# Designing an antibody Fv against Bacteroides PRTRC system protein C

Target sequence: MALECTNLERVFKYKDTILSDPNPALSADEVLLFYSNHYPELTTSSIKSEISEEGKMVFTFQTTIGTKG

Starting Fv: VH: EVQLVESGGDLVKPGGSLKLSCAASGFTVSSFWMSWVRQTPDKRLEWVATILFDRGYTYYPDTVKGRFTISRDNAKNTLYLQMSSLKSEDTAMYYCTRDPFGGPPGEGGTSYWGQGTSVTVSS VL: NIMMTQSPSSLAVSAGEKVTMNCKSSQSNLLGDDLKDLLAWYQQKPGQSPKLLIYWASTRASGVPDRFTGSGSGTDFTLTISSVQTEDLAVYYCHQLDFSLQQTFGGGTKLEIK

In silico complex, binder last:
């Protein structure tokens, strides 16, 4: 008997783009910080999470009016 | 205008402890990825710690994890490296760096290094 | 951990010659065709701290002369100096940020001018 155990698949979104998951061991915050090296505006962004119709965990990176120091 | 000045390097015995400081001016340390990088006597560069900007996540290689702690004092605009359980392999010039990674929009692709502070671990 | 291997470990050339040095990563950090490798090149002249030359594998940092060119992707990266100047005597290091937010430097390439 083959047993398949899977966690909810993660999907990262920014604007119109689906971003690859660089490492499933990273938290969503850490993935955001990784991608801030490609999209510098993400340094002051937030994460919205939801579960899609397909049962995936969807993390959307949202640029907000920032709290800059 | 940007300056990083390391201090606190010394001669210590194996098993000893030492705290390095890095005074920063010309920018706010909490807005950037800040690191410690060491250069060993054979001129190899080894990354030893990073603290990410305002969220404060820290990262270490396995060689120093559990022995070294990076921290910062935002009021003093100063970065620290607390070293404990020092080994002869930790002998190096220790540099404080502002990484080319991270940072505010428009600041990418810049990197600053201090002049270094020397640590010698010897019997 | 990712290993970064630089070659050659040293070389000597005459002023005006073209120099190529290589950096190889044990794992690709490229996530997609549209994203850039988080790979940097540094120059360390004798008695000085390292200075950034190249970031994103191929983008020159501000103030870096045109003779310095970074190229490559995935696991294989190259720094080229199209016409070596006497002031280019230095050790050159590659540097990578990986998907575990770990950083790795290559072992360096020492450039000497005959």

The site combines helical residues between D29 and T43 with loop residues including P22, N23 and Y39. Target residues have no prefix; H: and L: mark the antibody's heavy and light chains, each numbered sequentially. All structures and binding changes here are computed predictions, unconfirmed by measurement. Each trial edits the incumbent, the best design so far.

## Trial 1

The edit is F to Y at position H:32, a CDR-H1 residue without steady target contact. Is the variant predicted to bind more or less avidly than the incumbent?

Result: About equally avidly. Tyrosine also makes no lasting contact, so its hydroxyl apparently adds nothing.

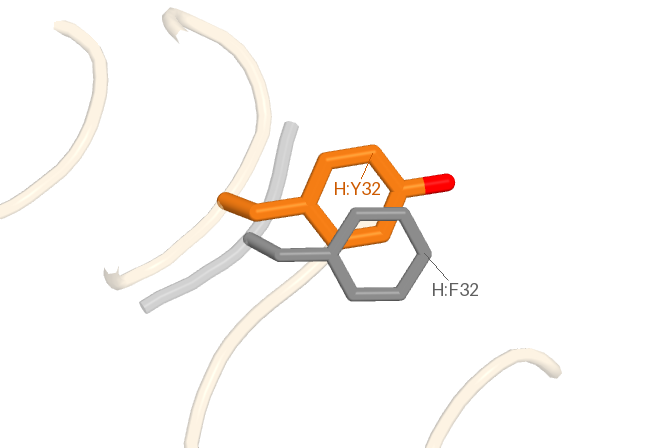
F to Y at H:32, with no target residue nearby; close-ups show old side chains gray, new ones orange and target residues blue. Only one of the repeated predictions is pictured each time, with dashes for its possible hydrogen bonds; the text follows the consensus of the predictions, so the two can differ.

## Trial 2

H:G103 in CDR-H3 grazes T43. Does G to E here enhance predicted binding?

Result: No, it reduces it. The model cannot place the variant confidently. The loop may need glycine's flexibility or small size.

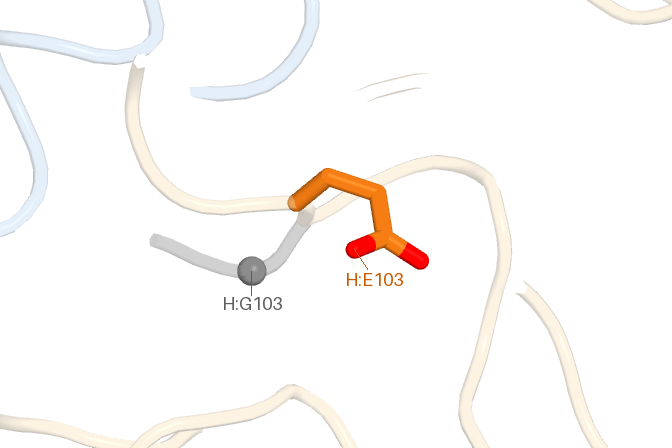
G to E at H:103, with no target residue in drawing range.

## Trial 3

Three edits come together: Y to I at H:57, F to R at L:99 and L to K at L:101. H:Y57 in CDR-H2 hydrogen-bonds to D29 and lies against D29, E30 and L33. In CDR-L3, both old residues touch F34, while L:F99 also meets P22 and bonds through its backbone to N23. Does the set improve modelled binding?

Result: No, it makes it far worse. No reliable pose emerges. Placing charges against a hydrophobic patch is a plausible cause, but no edit is isolated.

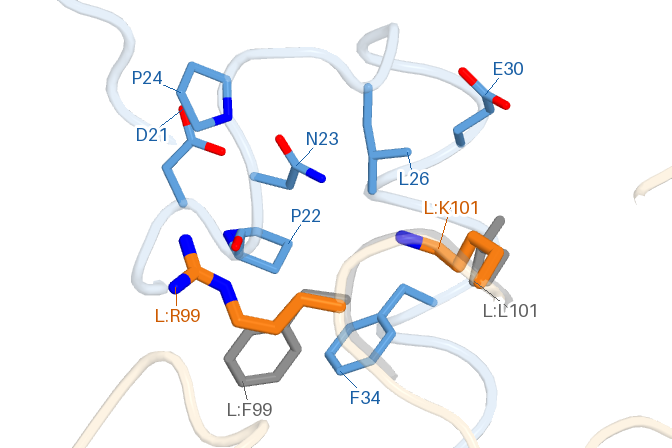
F to R at L:99 and L to K at L:101, overlaid on the incumbent's pose near P22, N23, E30 and F34.

## Trial 4

L:L101 rests against F34. Is L to R here, alone, a predicted improvement or a liability?

Result: A large liability. The pose is uncertain. Despite nearby E30, a positive charge seems a poor substitute for nonpolar contact with F34.

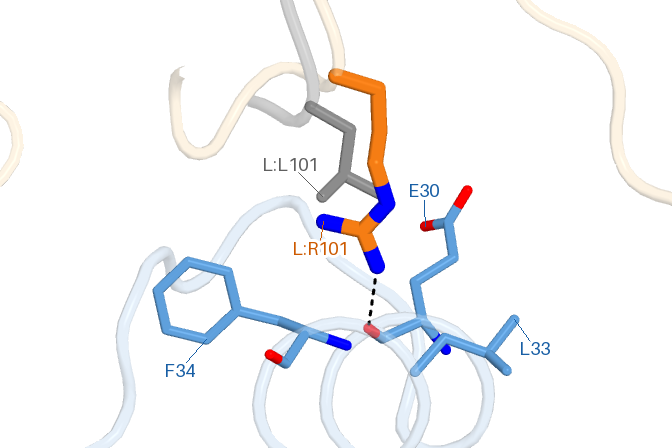
L to R at L:101, beside E30, L33 and F34.

## Trial 5

H:P100 in CDR-H3 has no steady target contact. With P to V here, should we expect more or less avid binding?

Result: Far more avid binding is predicted, and this variant becomes the incumbent. Valine makes no steady contact either, but L:L97 now packs against F34. Removing proline's backbone constraint may let the neighbouring loops settle differently.

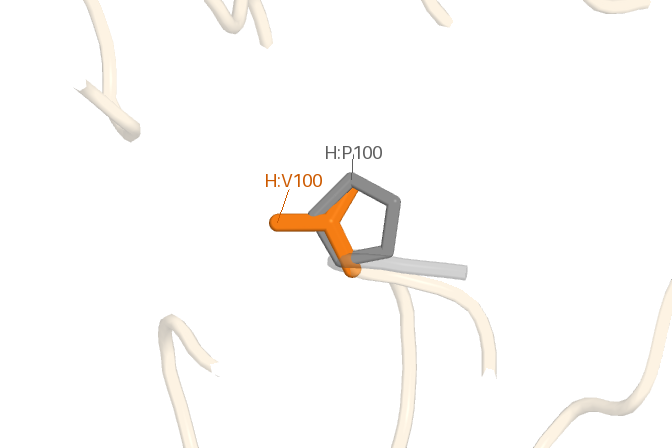
P to V at H:100, with no target residue nearby.

## Trial 6

L:F99 contacts P22 and F34, and its backbone bonds to N23. Does F to E here enhance computed binding?

Result: No, it greatly reduces it. Glutamate still reaches P22 and F34, but the N23 bond disappears. Burying a carboxylate between nonpolar rings is probably costly.

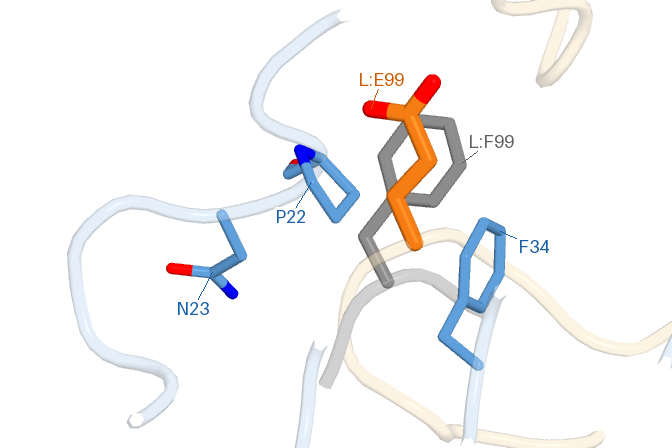
F to E at L:99, with P22, N23 and F34.

## Trial 7

L:L31 in CDR-L1 nestles against P22, F34 and Y35. Does L to H here improve predicted binding?

Result: No, it makes it worse. Histidine holds none of those contacts steadily, suggesting that its polar ring suits this hydrophobic cluster poorly.

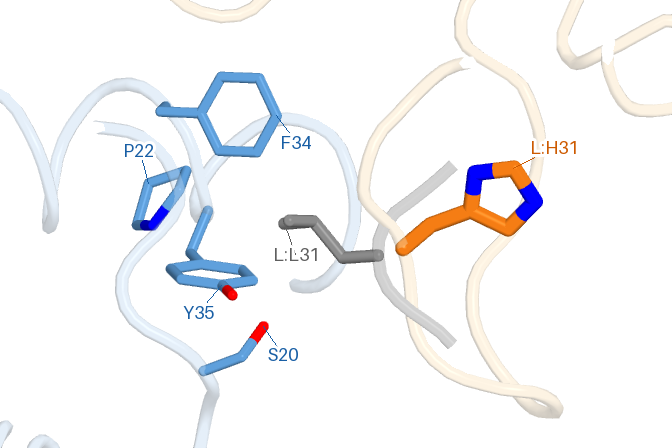
L to H at L:31, with S20, P22, F34 and Y35.

## Trial 8

H:G108 in CDR-H3 makes no lasting target contact. Does G to Y here improve modelled binding, or is it a liability?

Result: It improves it, and H:Y108 joins H:V100 in the incumbent. Tyrosine hydrogen-bonds to both the backbone and side chain of N37 and packs against N37 and P40; L:W56 also gains contact with P40. A ring bearing a hydroxyl appears to suit this partly polar surface.

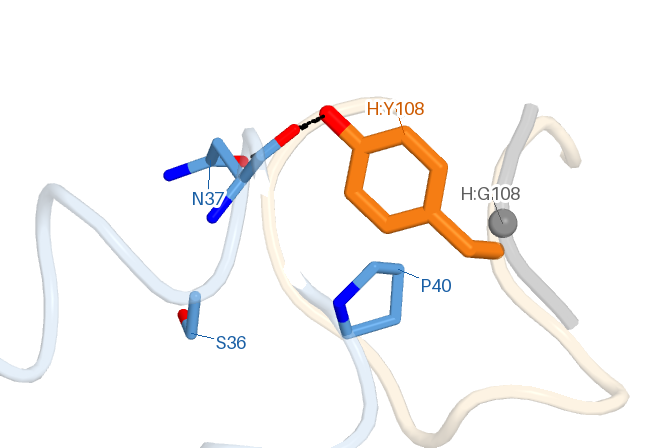
G to Y at H:108, with S36, N37 and P40.

## Trial 9

L:F99 sits against P22 and F34, with a backbone bond to N23. Does F to L here give more or less avid predicted binding?

Result: About equally avid, so phenylalanine stays. Leucine keeps all three interactions, though the H:R55 packing against D29 and the L:K36 bond to H38 lapse. Nonpolar character seems to matter more here than aromaticity.

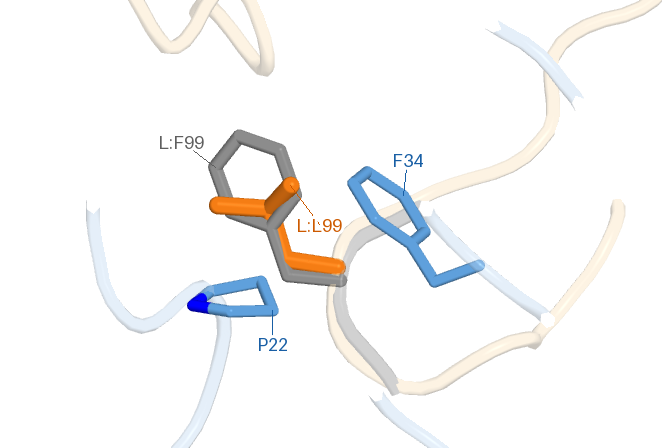
F to L at L:99, beside P22 and F34.

## Trial 10

L:K36 in CDR-L1 bonds through its backbone to H38. Is K to P here expected to enhance binding?

Result: No, predicted binding is essentially unaltered, and lysine stays. Proline keeps the bond and touches H38, while L:W56 loses P40. The lysine side chain appears dispensable.

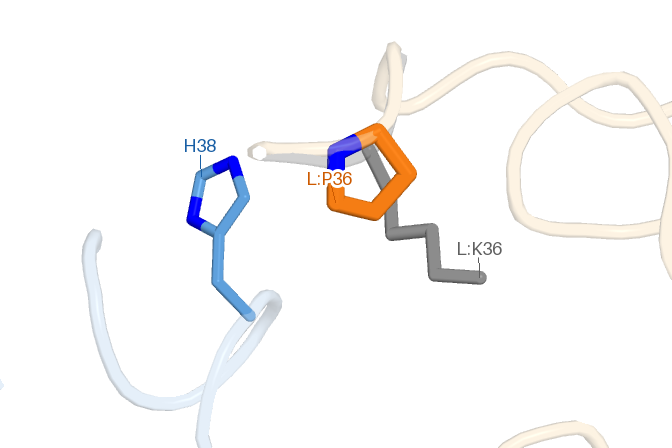
K to P at L:36, beside H38.

## Trial 11

The edits are G to T at H:102, P to I at H:105 and L to F at L:38. In CDR-H3, the H:G102 backbone bonds to N37 and H:P105 touches P40 and E41; L:L38 in CDR-L1 contacts F34, N37 and H38. Do they improve computed binding?

Result: No, they make it far worse. The complex cannot be confidently modelled. All three add bulk, so crowding is possible, but blame cannot be assigned.

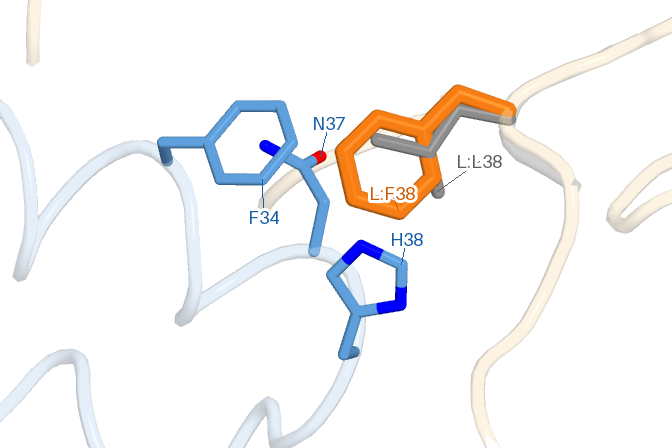
L to F at L:38, overlaid on the incumbent's pose beside F34, N37 and H38.

## Trial 12

This trial combines Y to H at H:57, L to Y at L:97 and L to F at L:101. H:Y57 bonds to D29 and touches D29, E30 and L33. In CDR-L3, L:L97 brushes F34 and N37, and L:L101 meets F34. Is the combination a predicted improvement or a liability?

Result: A large liability. H:H57 retains only E30 and L:Y97 has no steady contact, although L:F101 reaches L26, E30 and F34, and H:W33 gains N37. Losing the D29 bond may contribute, but the effects are inseparable.

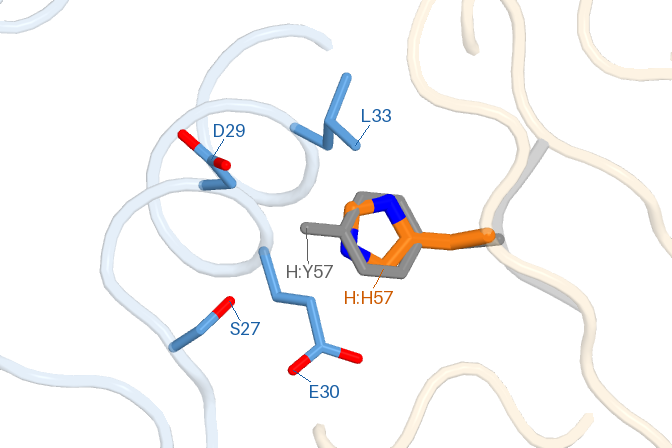
Y to H at H:57, with S27, D29, E30 and L33.

## Trial 13

H:F101 in CDR-H3 lies against N37. Does F to Y here make modelled binding more or less avid?

Result: Far less avid. Tyrosine still touches N37, so the contacts do not explain the drop.

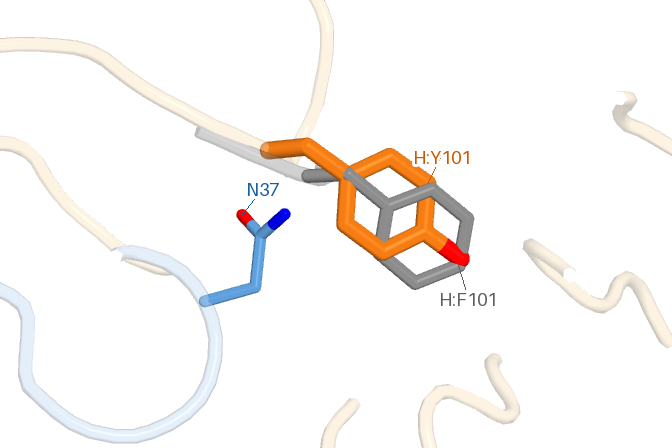
F to Y at H:101, beside N37.

## Trial 14

H:Y108 bonds twice to N37 and rests against N37 and P40. Does Y to W here enhance predicted binding?

Result: No, it reduces it. Tryptophan keeps the packing but loses both hydrogen bonds, suggesting that tyrosine's hydroxyl matters.

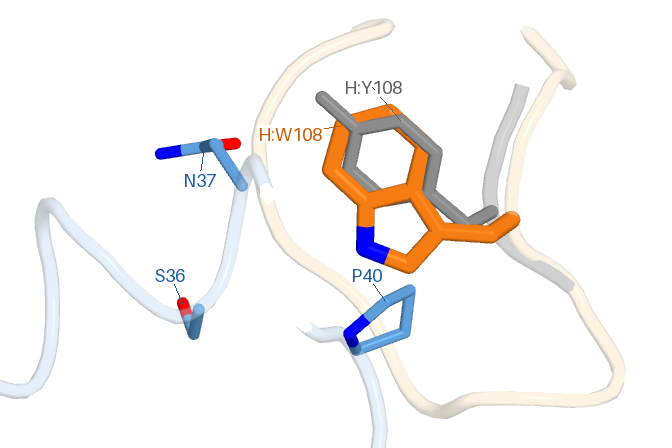
Y to W at H:108, with S36, N37 and P40.

## Trial 15

H:Y59 in CDR-H2 hydrogen-bonds to E30. Does Y to I here improve computed binding?

Result: No, it makes it far worse. Isoleucine has no steady contact, H:Y57 loses its D29 bond, and H:R55 stops packing against D29 and L33. The tyrosine probably anchors this loop to the acidic patch.

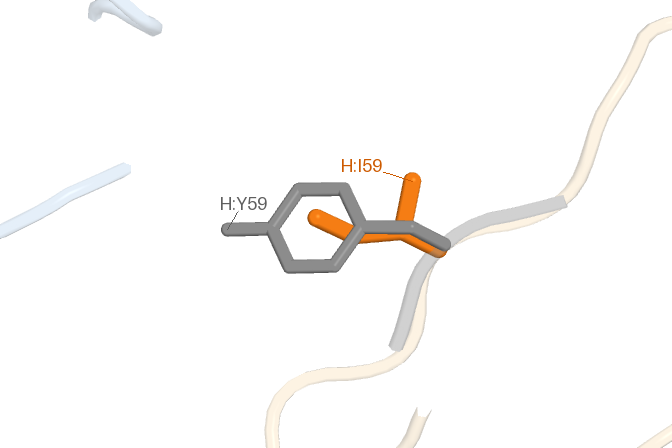
Y to I at H:59, with the old binder overlaid on the new pose and no target residue nearby.

## Trial 16

The edits are G to S at H:102, Y to W at H:108 and L to F at L:97. All three old residues meet N37: H:G102 and H:Y108 by hydrogen bonds, L:L97 only lightly. H:Y108 also touches P40, and L:L97 grazes F34. Is the set expected to help binding, or be a liability?

Result: It is a large predicted liability, with no dependable pose. Tryptophan alone was unfavorable in trial 14; the other two edits may compound that.

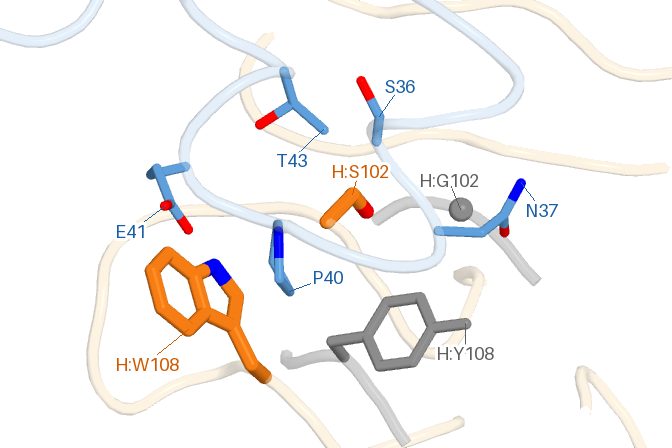
Y to W at H:108 and G to S at H:102, near N37, P40 and T43.

## Trial 17

L:W56 in CDR-L2 bonds to the N37 backbone and touches P40. With W to Q here, is predicted binding more or less avid?

Result: About equally avid, so tryptophan stays. Glutamine preserves the bond, perhaps the main requirement here. Contact with P40 goes, as do the L:L35 contact with Y39, the L:K36 bond to H38 and the H:R55 packing against D29.

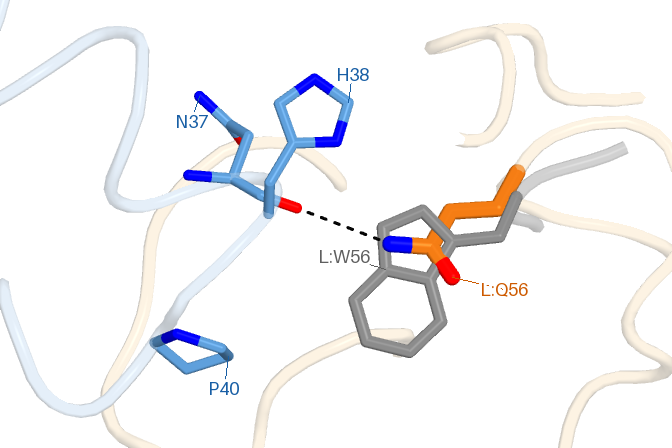
W to Q at L:56, with N37, H38 and P40.

## Trial 18

The edits are L to V at H:52, P to A at H:105 and F to M at L:99. H:L52 in CDR-H2 touches L33, H:P105 meets P40 and E41, and L:F99 contacts P22 and F34 with a backbone bond to N23. Do they enhance modelled binding?

Result: Yes, and all three enter the incumbent. Valine keeps L33, alanine keeps only P40, and methionine preserves all three interactions. L:L101 gains E30, while H:R55 stops packing against D29. Smaller or more flexible nonpolar side chains may fit better, but no single edit can be credited.

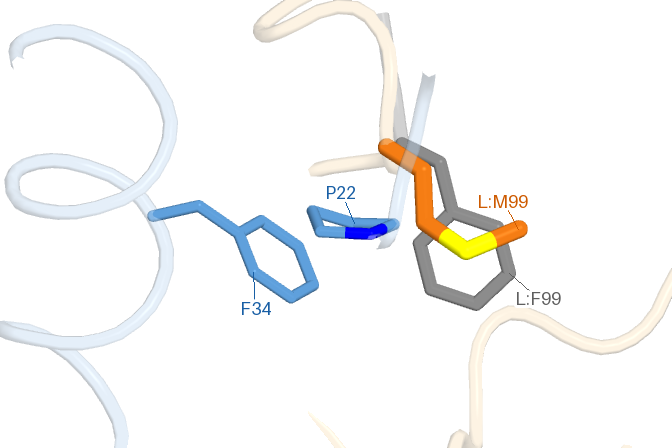
F to M at L:99, beside P22 and F34.

## What the target wants

The best design carries H:V52, H:V100, H:A105, H:Y108 and L:M99. It has a confidently modelled interface and is predicted to bind far better than the start.

Final Fv: VH: EVQLVESGGDLVKPGGSLKLSCAASGFTVSSFWMSWVRQTPDKRLEWVATIVFDRGYTYYPDTVKGRFTISRDNAKNTLYLQMSSLKSEDTAMYYCTRDVFGGPAGEYGTSYWGQGTSVTVSS VL: NIMMTQSPSSLAVSAGEKVTMNCKSSQSNLLGDDLKDLLAWYQQKPGQSPKLLIYWASTRASGVPDRFTGSGSGTDFTLTISSVQTEDLAVYYCHQLDMSLQQTFGGGTKLEIK

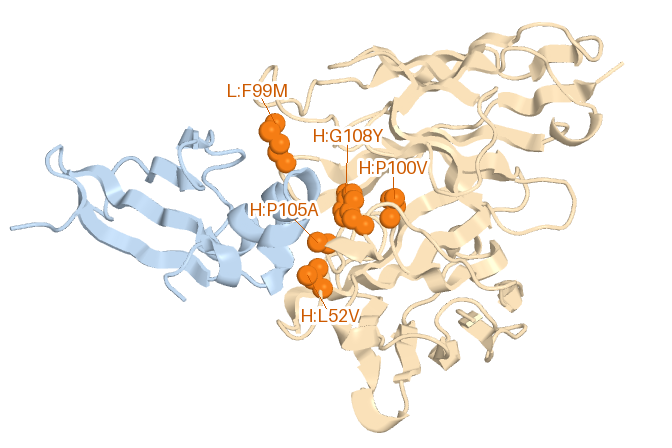
The final complex, with the target pale blue, the binder pale orange and changed side chains as orange spheres.

The predictions favor nonpolar side chains around P22, F34 and Y35: leucine at L:31 and L:101, and phenylalanine, leucine or methionine at L:99. L:L38 also covers F34, while H:W33 and H:V52 cover L33.

Polar sites appear to want well-placed hydrogen bonds: tyrosine at H:108 for N37, at H:59 for E30 and, less certainly, at H:57 for D29. At L:56, either tryptophan or glutamine can bond to the N37 backbone. In CDR-H3, the predictions favor valine over proline at H:100, phenylalanine at H:101 and glycine at H:103. Glycine is also the cautious choice at H:102, which changes only in combinations.

They argue against charges facing F34, histidine at L:31, glutamate at H:103, an added hydroxyl at H:101, and giving up the hydrogen bonds at H:59 or H:108.